Target, a putative flagellin from Photobacterium: MVTSTSEVRTQSINFANASKKAAIVPSAADTIDTKKIAGSNLKQLSYQQDGYTVSKTLLAKGQQQVTSVQIAKQALGVVGRDLQAIKKILSTELIAQRAVSPSAQNNANHHLDSIKHALNNAKSDGLRVIDAELKVNIDRPITRTFSVPGLNVQRQREHSELIKLSFQQLGTVVVNMDAKLSDKALVSQIDRHVLPFGLRASQQDNGDIVFRTNEQGFQGLEGKVQVIGQGHRYPAGQANTLMIKPEPEGIEDSQFTFNNREQIRDTLVKVNQHLRQVQQSLDDIKAYQAVLAKQMADAKANTSLGDVKQVEEKLSQLSGAGNQQFSATYRSLAAQANVHRHTVVALLK

Starting binder, an 88-residue minibinder: SKKEKKEKKLKKSAKKLAKKQKKYLKLYKSGKLKKISKKEAKDFAYDAIDLYDEVQEFNSPMAVAILPIVVIALELAIIILRILKKQN

Predicted structure:
Amino acid sequence: MVTSTSEVRTQSINFANASKKAAIVPSAADTIDTKKIAGSNLKQLSYQQDGYTVSKTLLAKGQQQVTSVQIAKQALGVVGRDLQAIKKILSTELIAQRAVSPSAQNNANHHLDSIKHALNNAKSDGLRVIDAELKVNIDRPITRTFSVPGLNVQRQREHSELIKLSFQQLGTVVVNMDAKLSDKALVSQIDRHVLPFGLRASQQDNGDIVFRTNEQGFQGLEGKVQVIGQGHRYPAGQANTLMIKPEPEGIEDSQFTFNNREQIRDTLVKVNQHLRQVQQSLDDIKAYQAVLAKQMADAKANTSLGDVKQVEEKLSQLSGAGNQQFSATYRSLAAQANVHRHTVVALLK
Amino acid sequence: SKKEKKEKKLKKSAKKLAKKQKKYLKLYKSGKLKKISKKEAKDFAYDAIDLYDEVQEFNSPMAVAILPIVVIALELAIIILRILKKQN
């Protein structure tokens, strides 16, 4: 599985008081003498913070973001045209008040396949730039959230029950559905068991368990989870298949159905919602392109200076505006955090 | 709003993690990391993972600003977990 995380673009804002412009360094970091810490890993972290070349890193980051935005814009153009074509096909069939022709269904399905293909191919550095909701995601991993109706922790538990949960390609876990645990504690236990597979679990208000993973992990589930119990809440013996429910439902999760007039009306509502999102995402791209162009122009003007400190001061002045505008320092920190996260997960096994 | 509520929770989680981090760094400097129980070490490691994942979900300057705390906490968790594995 490709790591689901990318570097988070950051502004240097102190989290302790979000409305204040106080120092960006957390209090714990302020008290840490990295030069007195014997661990070489902590020493390397401090060195990377102190020694980066901001102007060259900012320009390289800017070029990568230009490419990502161009890929997203091109893909949204394709998606928009295919959605408009589907809308035209279905509107014509609805007005005709006849059975939907096989030719119209085939044409609409081809456009839907083109949409799915365009979204899957719209990648920068192996990361999709458009999520399943048709929103643009630059420089951060797209996460997918789903529930499993049937995996509910609020149901009465008179007996503890060992269950085997199979997440298809991701892995299988054995979880004790302990009758004595609170709902929150049980979900936390499930979360810890699924963490090595790249999943996180939390509780929905209705008692269903909500899972989160990256796009590759989500696709690997093939829409289902299997459970084998001991015969109390879940059947023993044969695996019981539980269908997952994406939250929210994205365009790739939708089943566009065209078999009758009611289905055509329902599908047209979804198509129009997606068209509005495409337009919103294209507008977001235009705003982002304007910001990016200004940042790159400012960075190019500063590279002739050759002074990292001046570039760092300029970057600091840009902090607090938006989180898509910024520093390779925070990207480097995010990359380090991702590596460390994988190491911690491996050690917790 | 939902975003403001999640940011307040994130801020509280970061402060709590930073306190634990400060405590464990003092133990590390004094060579007393071995006194941390396996449960405490795992809880700290999970807290660091949780905060990282929450930071990755939010496109907020405040969320990104706590990233240095997360990096240090994760690295310290690695050190602690390795020390405890050598004891066993």

The site centers on a helical stretch of the target from Y330 to L348, covered by the binder's second and third helices. Binder I49, L67, V71, L74, I78 and L81 supply nonpolar contact. Alongside them, binder D53 forms salt bridges with target R200 and R341, and binder E57 with target R212.

All structures and binding effects here are computed, not measured. Each candidate carries two swaps in the binder and is compared with the reference, the best design so far.

## Y46->K and E57->D

Scored against the starting binder, this candidate is predicted to bind worse. In the second helix, Y46 lies against target R192, L195 and L348, whereas lysine finds no steady partner. D57 keeps the salt bridge to target R212 and adds a backbone hydrogen bond with R140. The lost aromatic contact is the likelier cause.

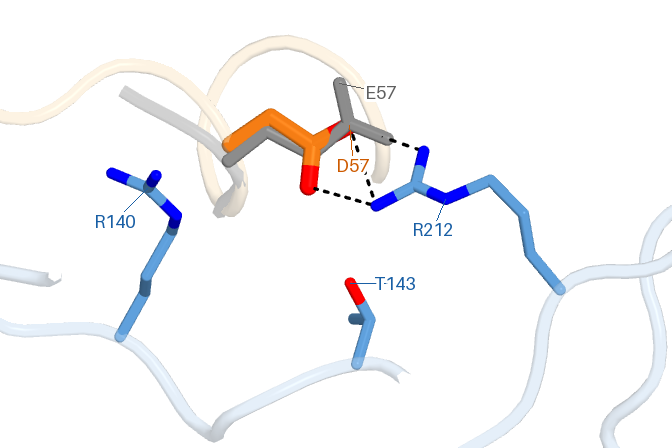
E57->D near target R140, T143 and R212, with the old binder laid onto the new pose (old side chain gray, new orange, target residues blue). Throughout, dashed lines are the polar contacts of just the one model drawn; the text goes by what most predictions agree on, which may be fewer bonds.

## N59->L and E75->I

The predicted outcome is a wash, and the reference stands. N59, in the loop before the third helix, only grazes target R140, and leucine makes no lasting contact. In the third helix, I75 retains target H340 and trades N41 for L45. Added hydrophobicity brings no evident benefit here.

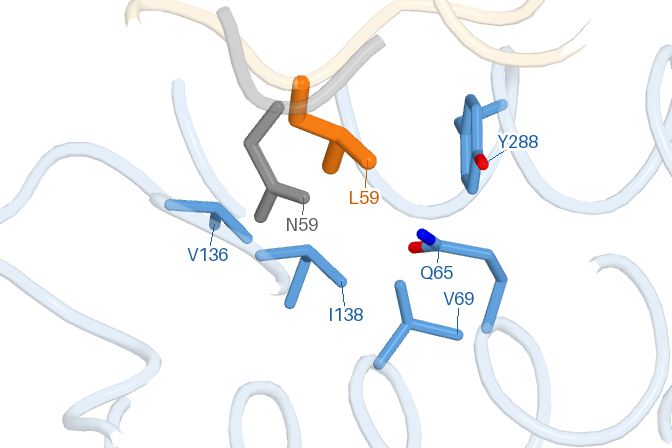
N59->L near target Q65, V69, I138 and Y288, with the old binder laid onto the new pose.

## I49->R and L74->I

Should these swaps be made, recognition is expected to deteriorate sharply. I49 rests on target L195, R341 and V344, and L74 on A337, H340 and R341. The candidate has no reliable pose, so its contacts are unknown. Arginine plausibly brings unwelcome charge beside target R341, though isoleucine's branching at 74 may also fit poorly.

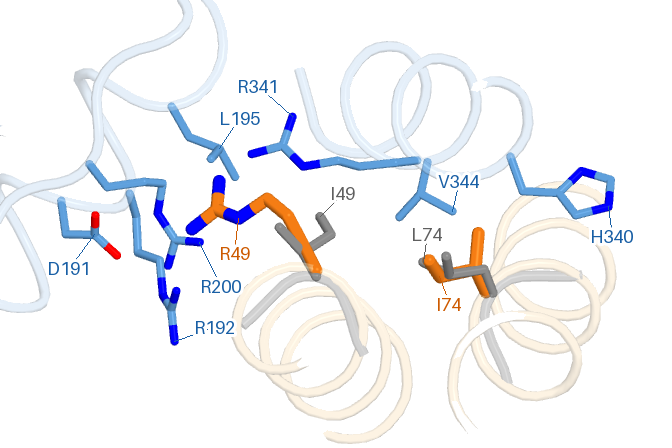
I49->R and L74->I laid onto the earlier pose, near target L195, H340, R341 and V344.

## N59->F and A65->I

Once these swaps are introduced, the binder is predicted to bind more tightly, and it becomes the reference. F59 settles against target V136, I138 and Y288, suggesting that a broad ring reaches a nonpolar patch that asparagine and leucine miss. In the third helix, I65 brushes target V54, where alanine had no steady contact. The pose shifts, bringing binder P61 onto target Y288. F59 looks the larger contributor, but its effect is not isolated.

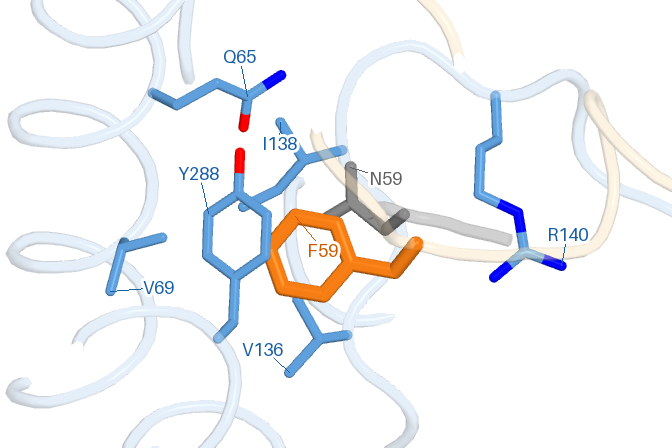
N59->F near target V136, I138, R140 and Y288, with the old binder laid onto the new pose.

## D53->W and F58->Y

The expected effect on affinity is detrimental. W53 hydrogen-bonds to the backbone of target L195 and touches F197, G198 and R341, but forfeits the salt bridges to R200 and R341. In the loop, Y58 loses phenylalanine's faint contact with target R140. Extra surface apparently does not replace charge pairing.

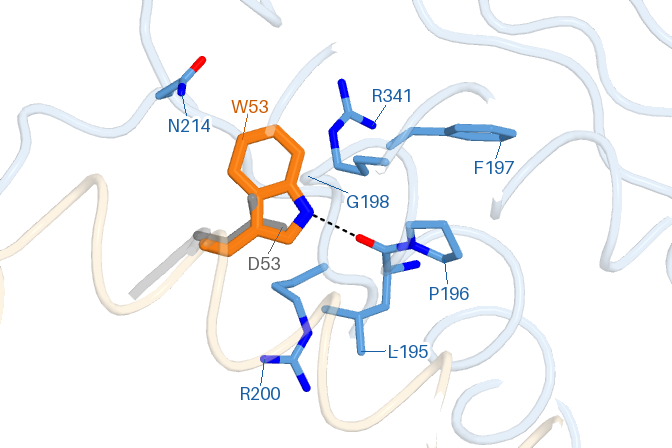
D53->W near target L195, F197, G198, R200 and R341.

## K3->E and M62->S

This candidate is predicted to bind better than the reference and replaces it. At the start of the third helix, M62 only skims target Q295, while serine, small and polar, hydrogen-bonds to it. In the first helix, E3 gains contact with target A287 but puts a like charge near D284, which lysine had touched. The serine offers the simpler explanation, although binder F59 also spreads onto target D284 and I285.

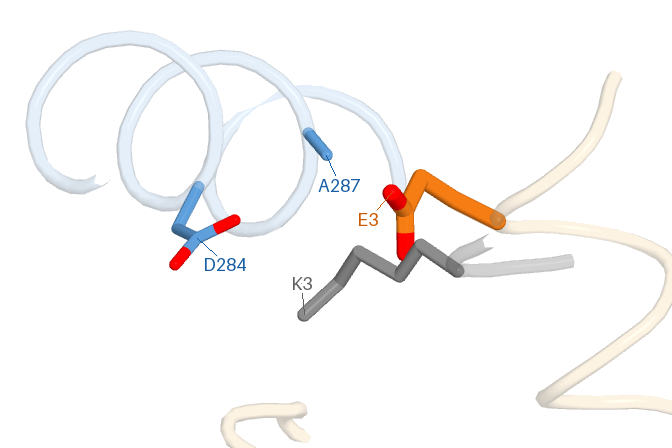
K3->E near target D284 and A287.

## E7->T and E75->F

The predicted outcome is a large loss. T7, in the first helix, gives up glutamate's contact with target V291. F75 retains only target H340, losing A38 and a hydrogen bond to N41. Since isoleucine was tolerated at 75 in an earlier pose, the trouble may be the ring's bulk or the swap at 7.

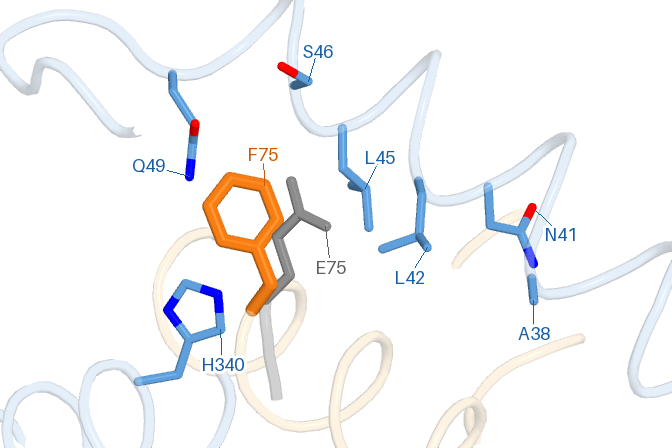
E75->F near target A38, N41 and H340.

## K42->L and K85->R

With these swaps, recognition is expected to deteriorate. K42, in the second helix, rests on target L348, which leucine hardly reaches. Near the binder's C-terminus, R85 still touches target L347 but loses lysine's hydrogen bond to its backbone. Binder A45 also leaves target L348, so this end of the interface seems to loosen.

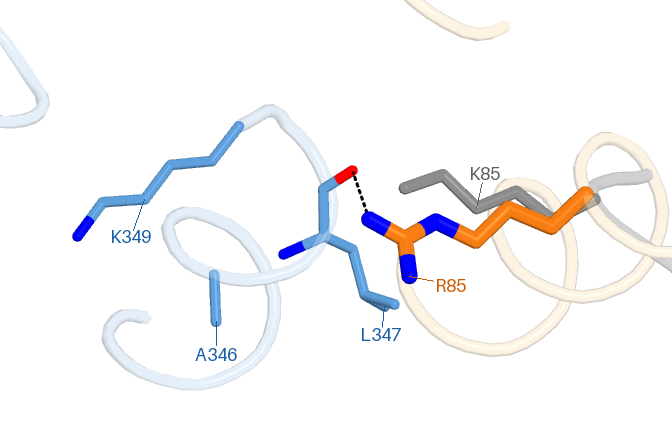
K85->R near target A346, L347 and K349.

## Q21->M and L67->W

Once these swaps are made, the binder is predicted to be much weaker. Neither residue at 21, in the first helix, holds a target contact. W67 keeps leucine's partners, target Y330, L333 and A334, adding A337 and a hydrogen bond to Y330. These local gains do not explain the result, but the pose shifts and binder E3 and Y28 lose their contacts, perhaps to accommodate the larger ring.

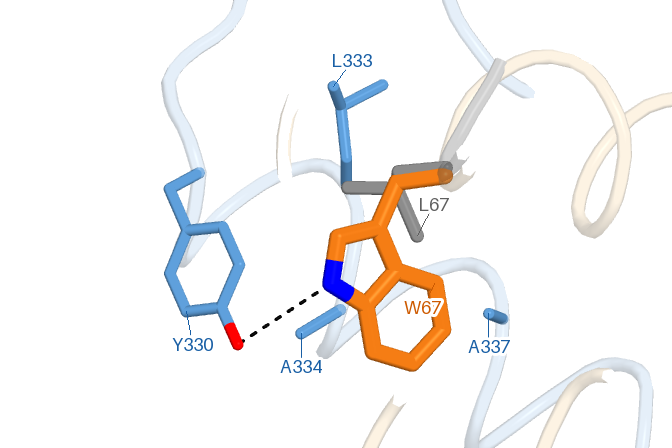
L67->W near target Y330, L333, A334 and A337, with the old binder laid onto the new pose.

## Q56->F and F59->E

The expected effect on affinity is strongly detrimental. E59 gains a salt bridge to target R140 and a hydrogen bond to the N137 backbone, but abandons I138, D284, I285 and Y288. Late in the second helix, F56 exchanges target P141 for R140 and A334. The new polar bonds probably cannot repay the loss of the ring at 59.

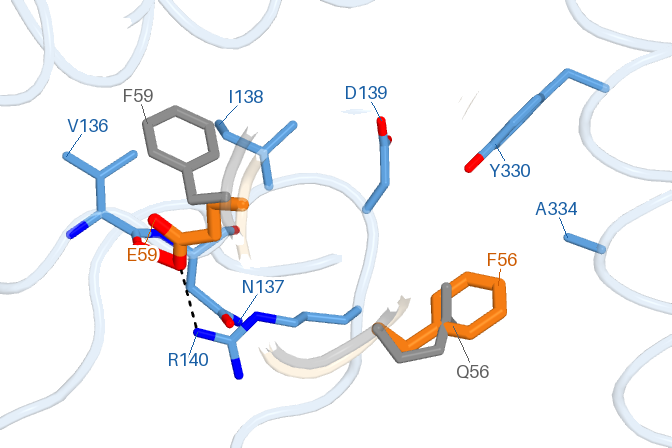
F59->E and Q56->F near target N137, I138, R140 and A334.

## Y28->K and S60->G

Judged against the reference, this candidate is predicted to bind better, and it is carried forward. K28, in the first helix, gives up tyrosine's contact with target L42. In the loop, S60 grazes target Y288, and glycine lightly meets Q65, L292 and Q295. Neither swap explains much directly, but glycine's flexibility may permit the new pose. Binder F59 reaches target L292, binder Y52 hydrogen-bonds to target N338, and binder E3 moves from target D284 to V291.

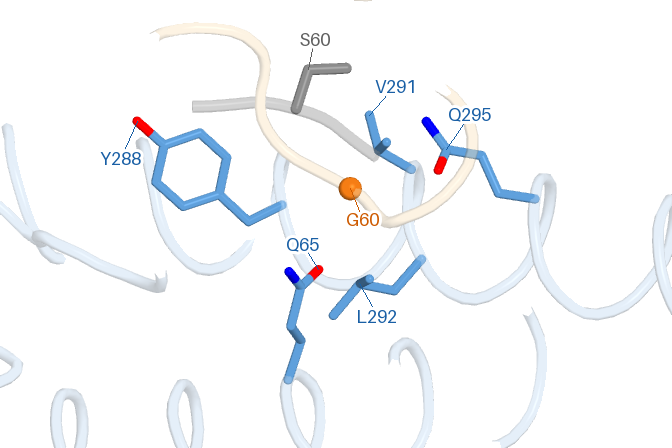
S60->G near target Q65, Y288, L292 and Q295.

## F59->N and P68->Q

The computed outcome is a large loss. Restoring asparagine trades the ring's contacts with target V69, I138, Y288 and L292 for a slight touch on R140. In the third helix, P68 lies on target K314, whereas Q68 meets L333. The result again points to the value of F59, though replacing proline may also reshape the helix.

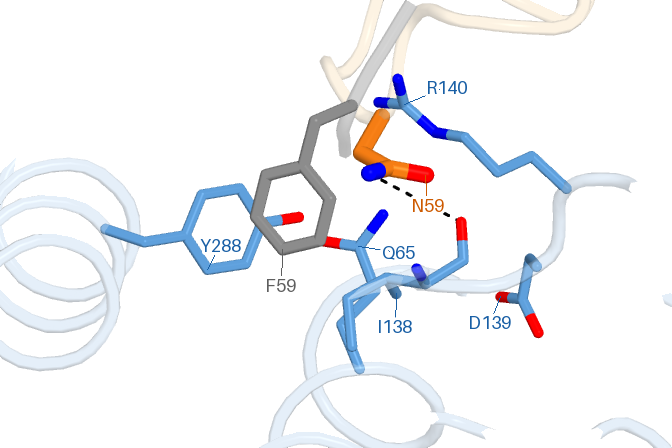
F59->N near target I138, R140 and Y288, with the old binder laid onto the new pose.

## D53->T and G60->Q

Should these swaps be made, recognition is predicted to suffer badly. T53 touches target R200 but has no charge to pair with it or R341. Q60 leaves glycine's neighbors and just reaches target F326 as the pose shifts. Lost salt bridges and a less pliable loop could both contribute.

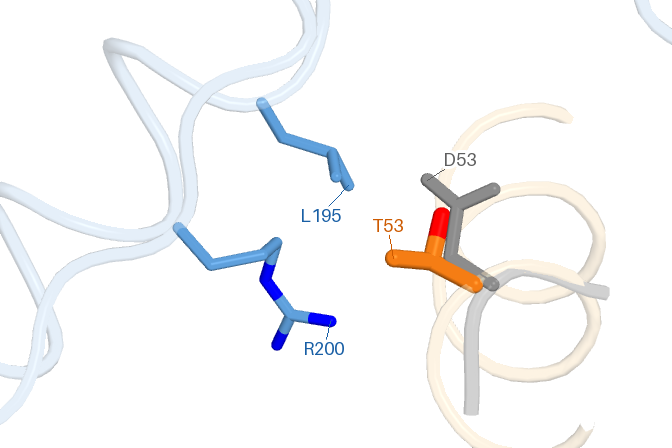
D53->T near target L195 and R200, with the old binder laid onto the new pose.

## D53->K and R82->E

With both charges reversed, the binder is predicted to be far weaker. No dependable pose emerges. Lysine would face target R200 and R341, likely turning attraction into repulsion. Late in the third helix, R82 had rested on target L347, so its replacement may add to the cost.

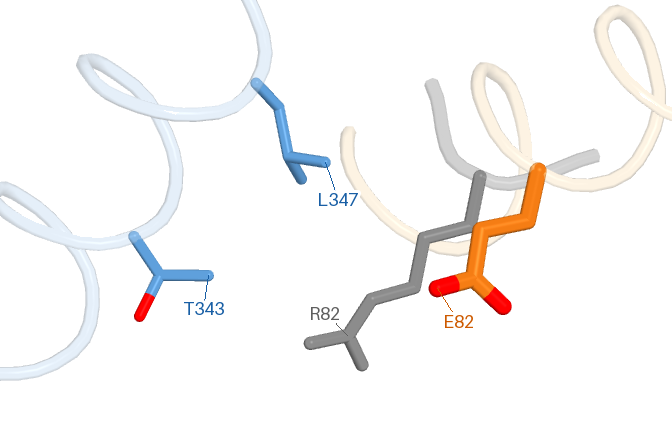
R82->E laid onto the earlier pose, near target T343 and L347.

## Y46->E and I65->R

The expected effect on affinity is severely detrimental. E46 forms a salt bridge with target R192 but loses L195 and L348. I65, which in the reference sits on target D307 and V311, gives way to an arginine lying against V54. Both swaps put charge in place of hydrophobic bulk, and neither lysine nor glutamate at 46 preserves tyrosine's leucine contacts.

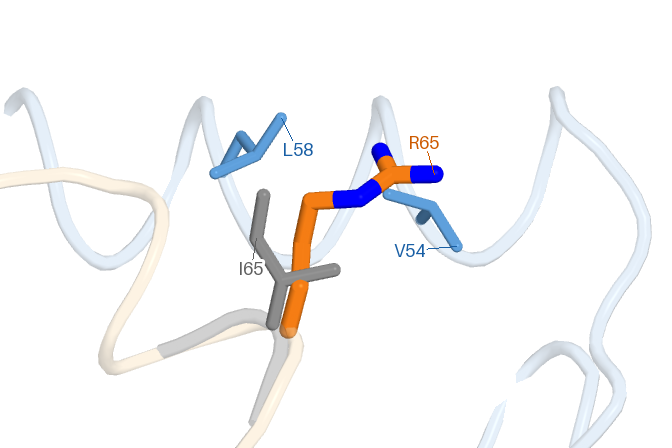
I65->R near target V54 and L58, with the old binder laid onto the new pose.

## Y52->F and S62->M

This candidate is predicted to bind worse than the reference. In the second helix, F52 keeps target A337, N338 and R341 but lacks the hydroxyl to bond with N338. M62 retains a backbone hydrogen bond with target Q295 but loses serine's side-chain interaction. Each swap removes a hydroxyl, and either may matter.

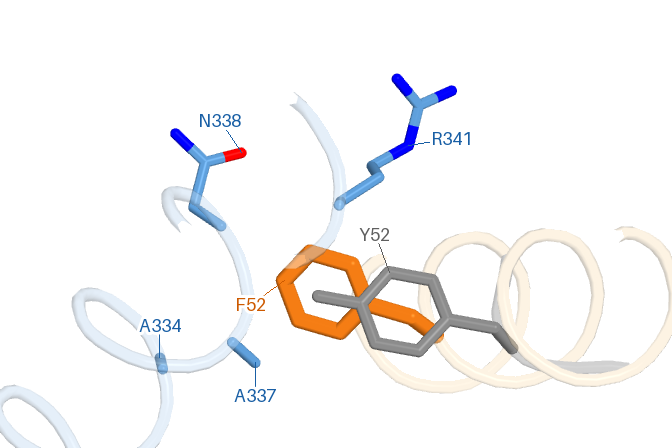
Y52->F near target A334, A337, N338 and R341.

## What the target favors

The best design overall carries K3->E, Y28->K, N59->F, S60->G, M62->S and A65->I. It is predicted to bind far better than the starting binder, with a confidently modelled interface.

Final binder: SKEEKKEKKLKKSAKKLAKKQKKYLKLKKSGKLKKISKKEAKDFAYDAIDLYDEVQEFFGPSAVIILPIVVIALELAIIILRILKKQN

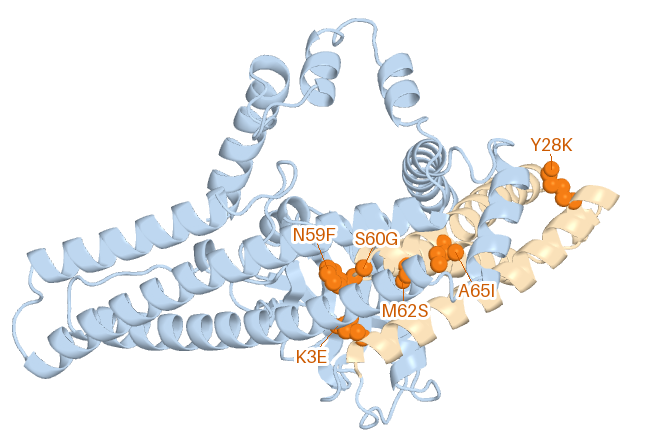
The whole final complex, target pale blue and binder pale orange, with side chains that differ from the start as orange spheres.

Because swaps come in pairs, preferences at single positions remain inferences. The predictions favor an aliphatic face of binder I49, L67, V71, L74, I78 and L81 along target Y330 to L348, with Y46 covering target L195 and L348. They favor phenylalanine at binder 59 against target I138, Y288 and L292, followed by a flexible G60, and a nonpolar residue at 65.

The favored polar groups have specific partners: binder D53 with target R200 and R341, the hydroxyls of binder Y52 and S62 with target N338 and Q295, and binder K85 with the target L347 backbone.

The predictions argue against losing the negative charge at binder 53, placing charge at 46, 49, 59 or 65, and putting bulky rings at 67 or 75. On this surface, a new salt bridge is not expected to make up for a well-seated aromatic ring.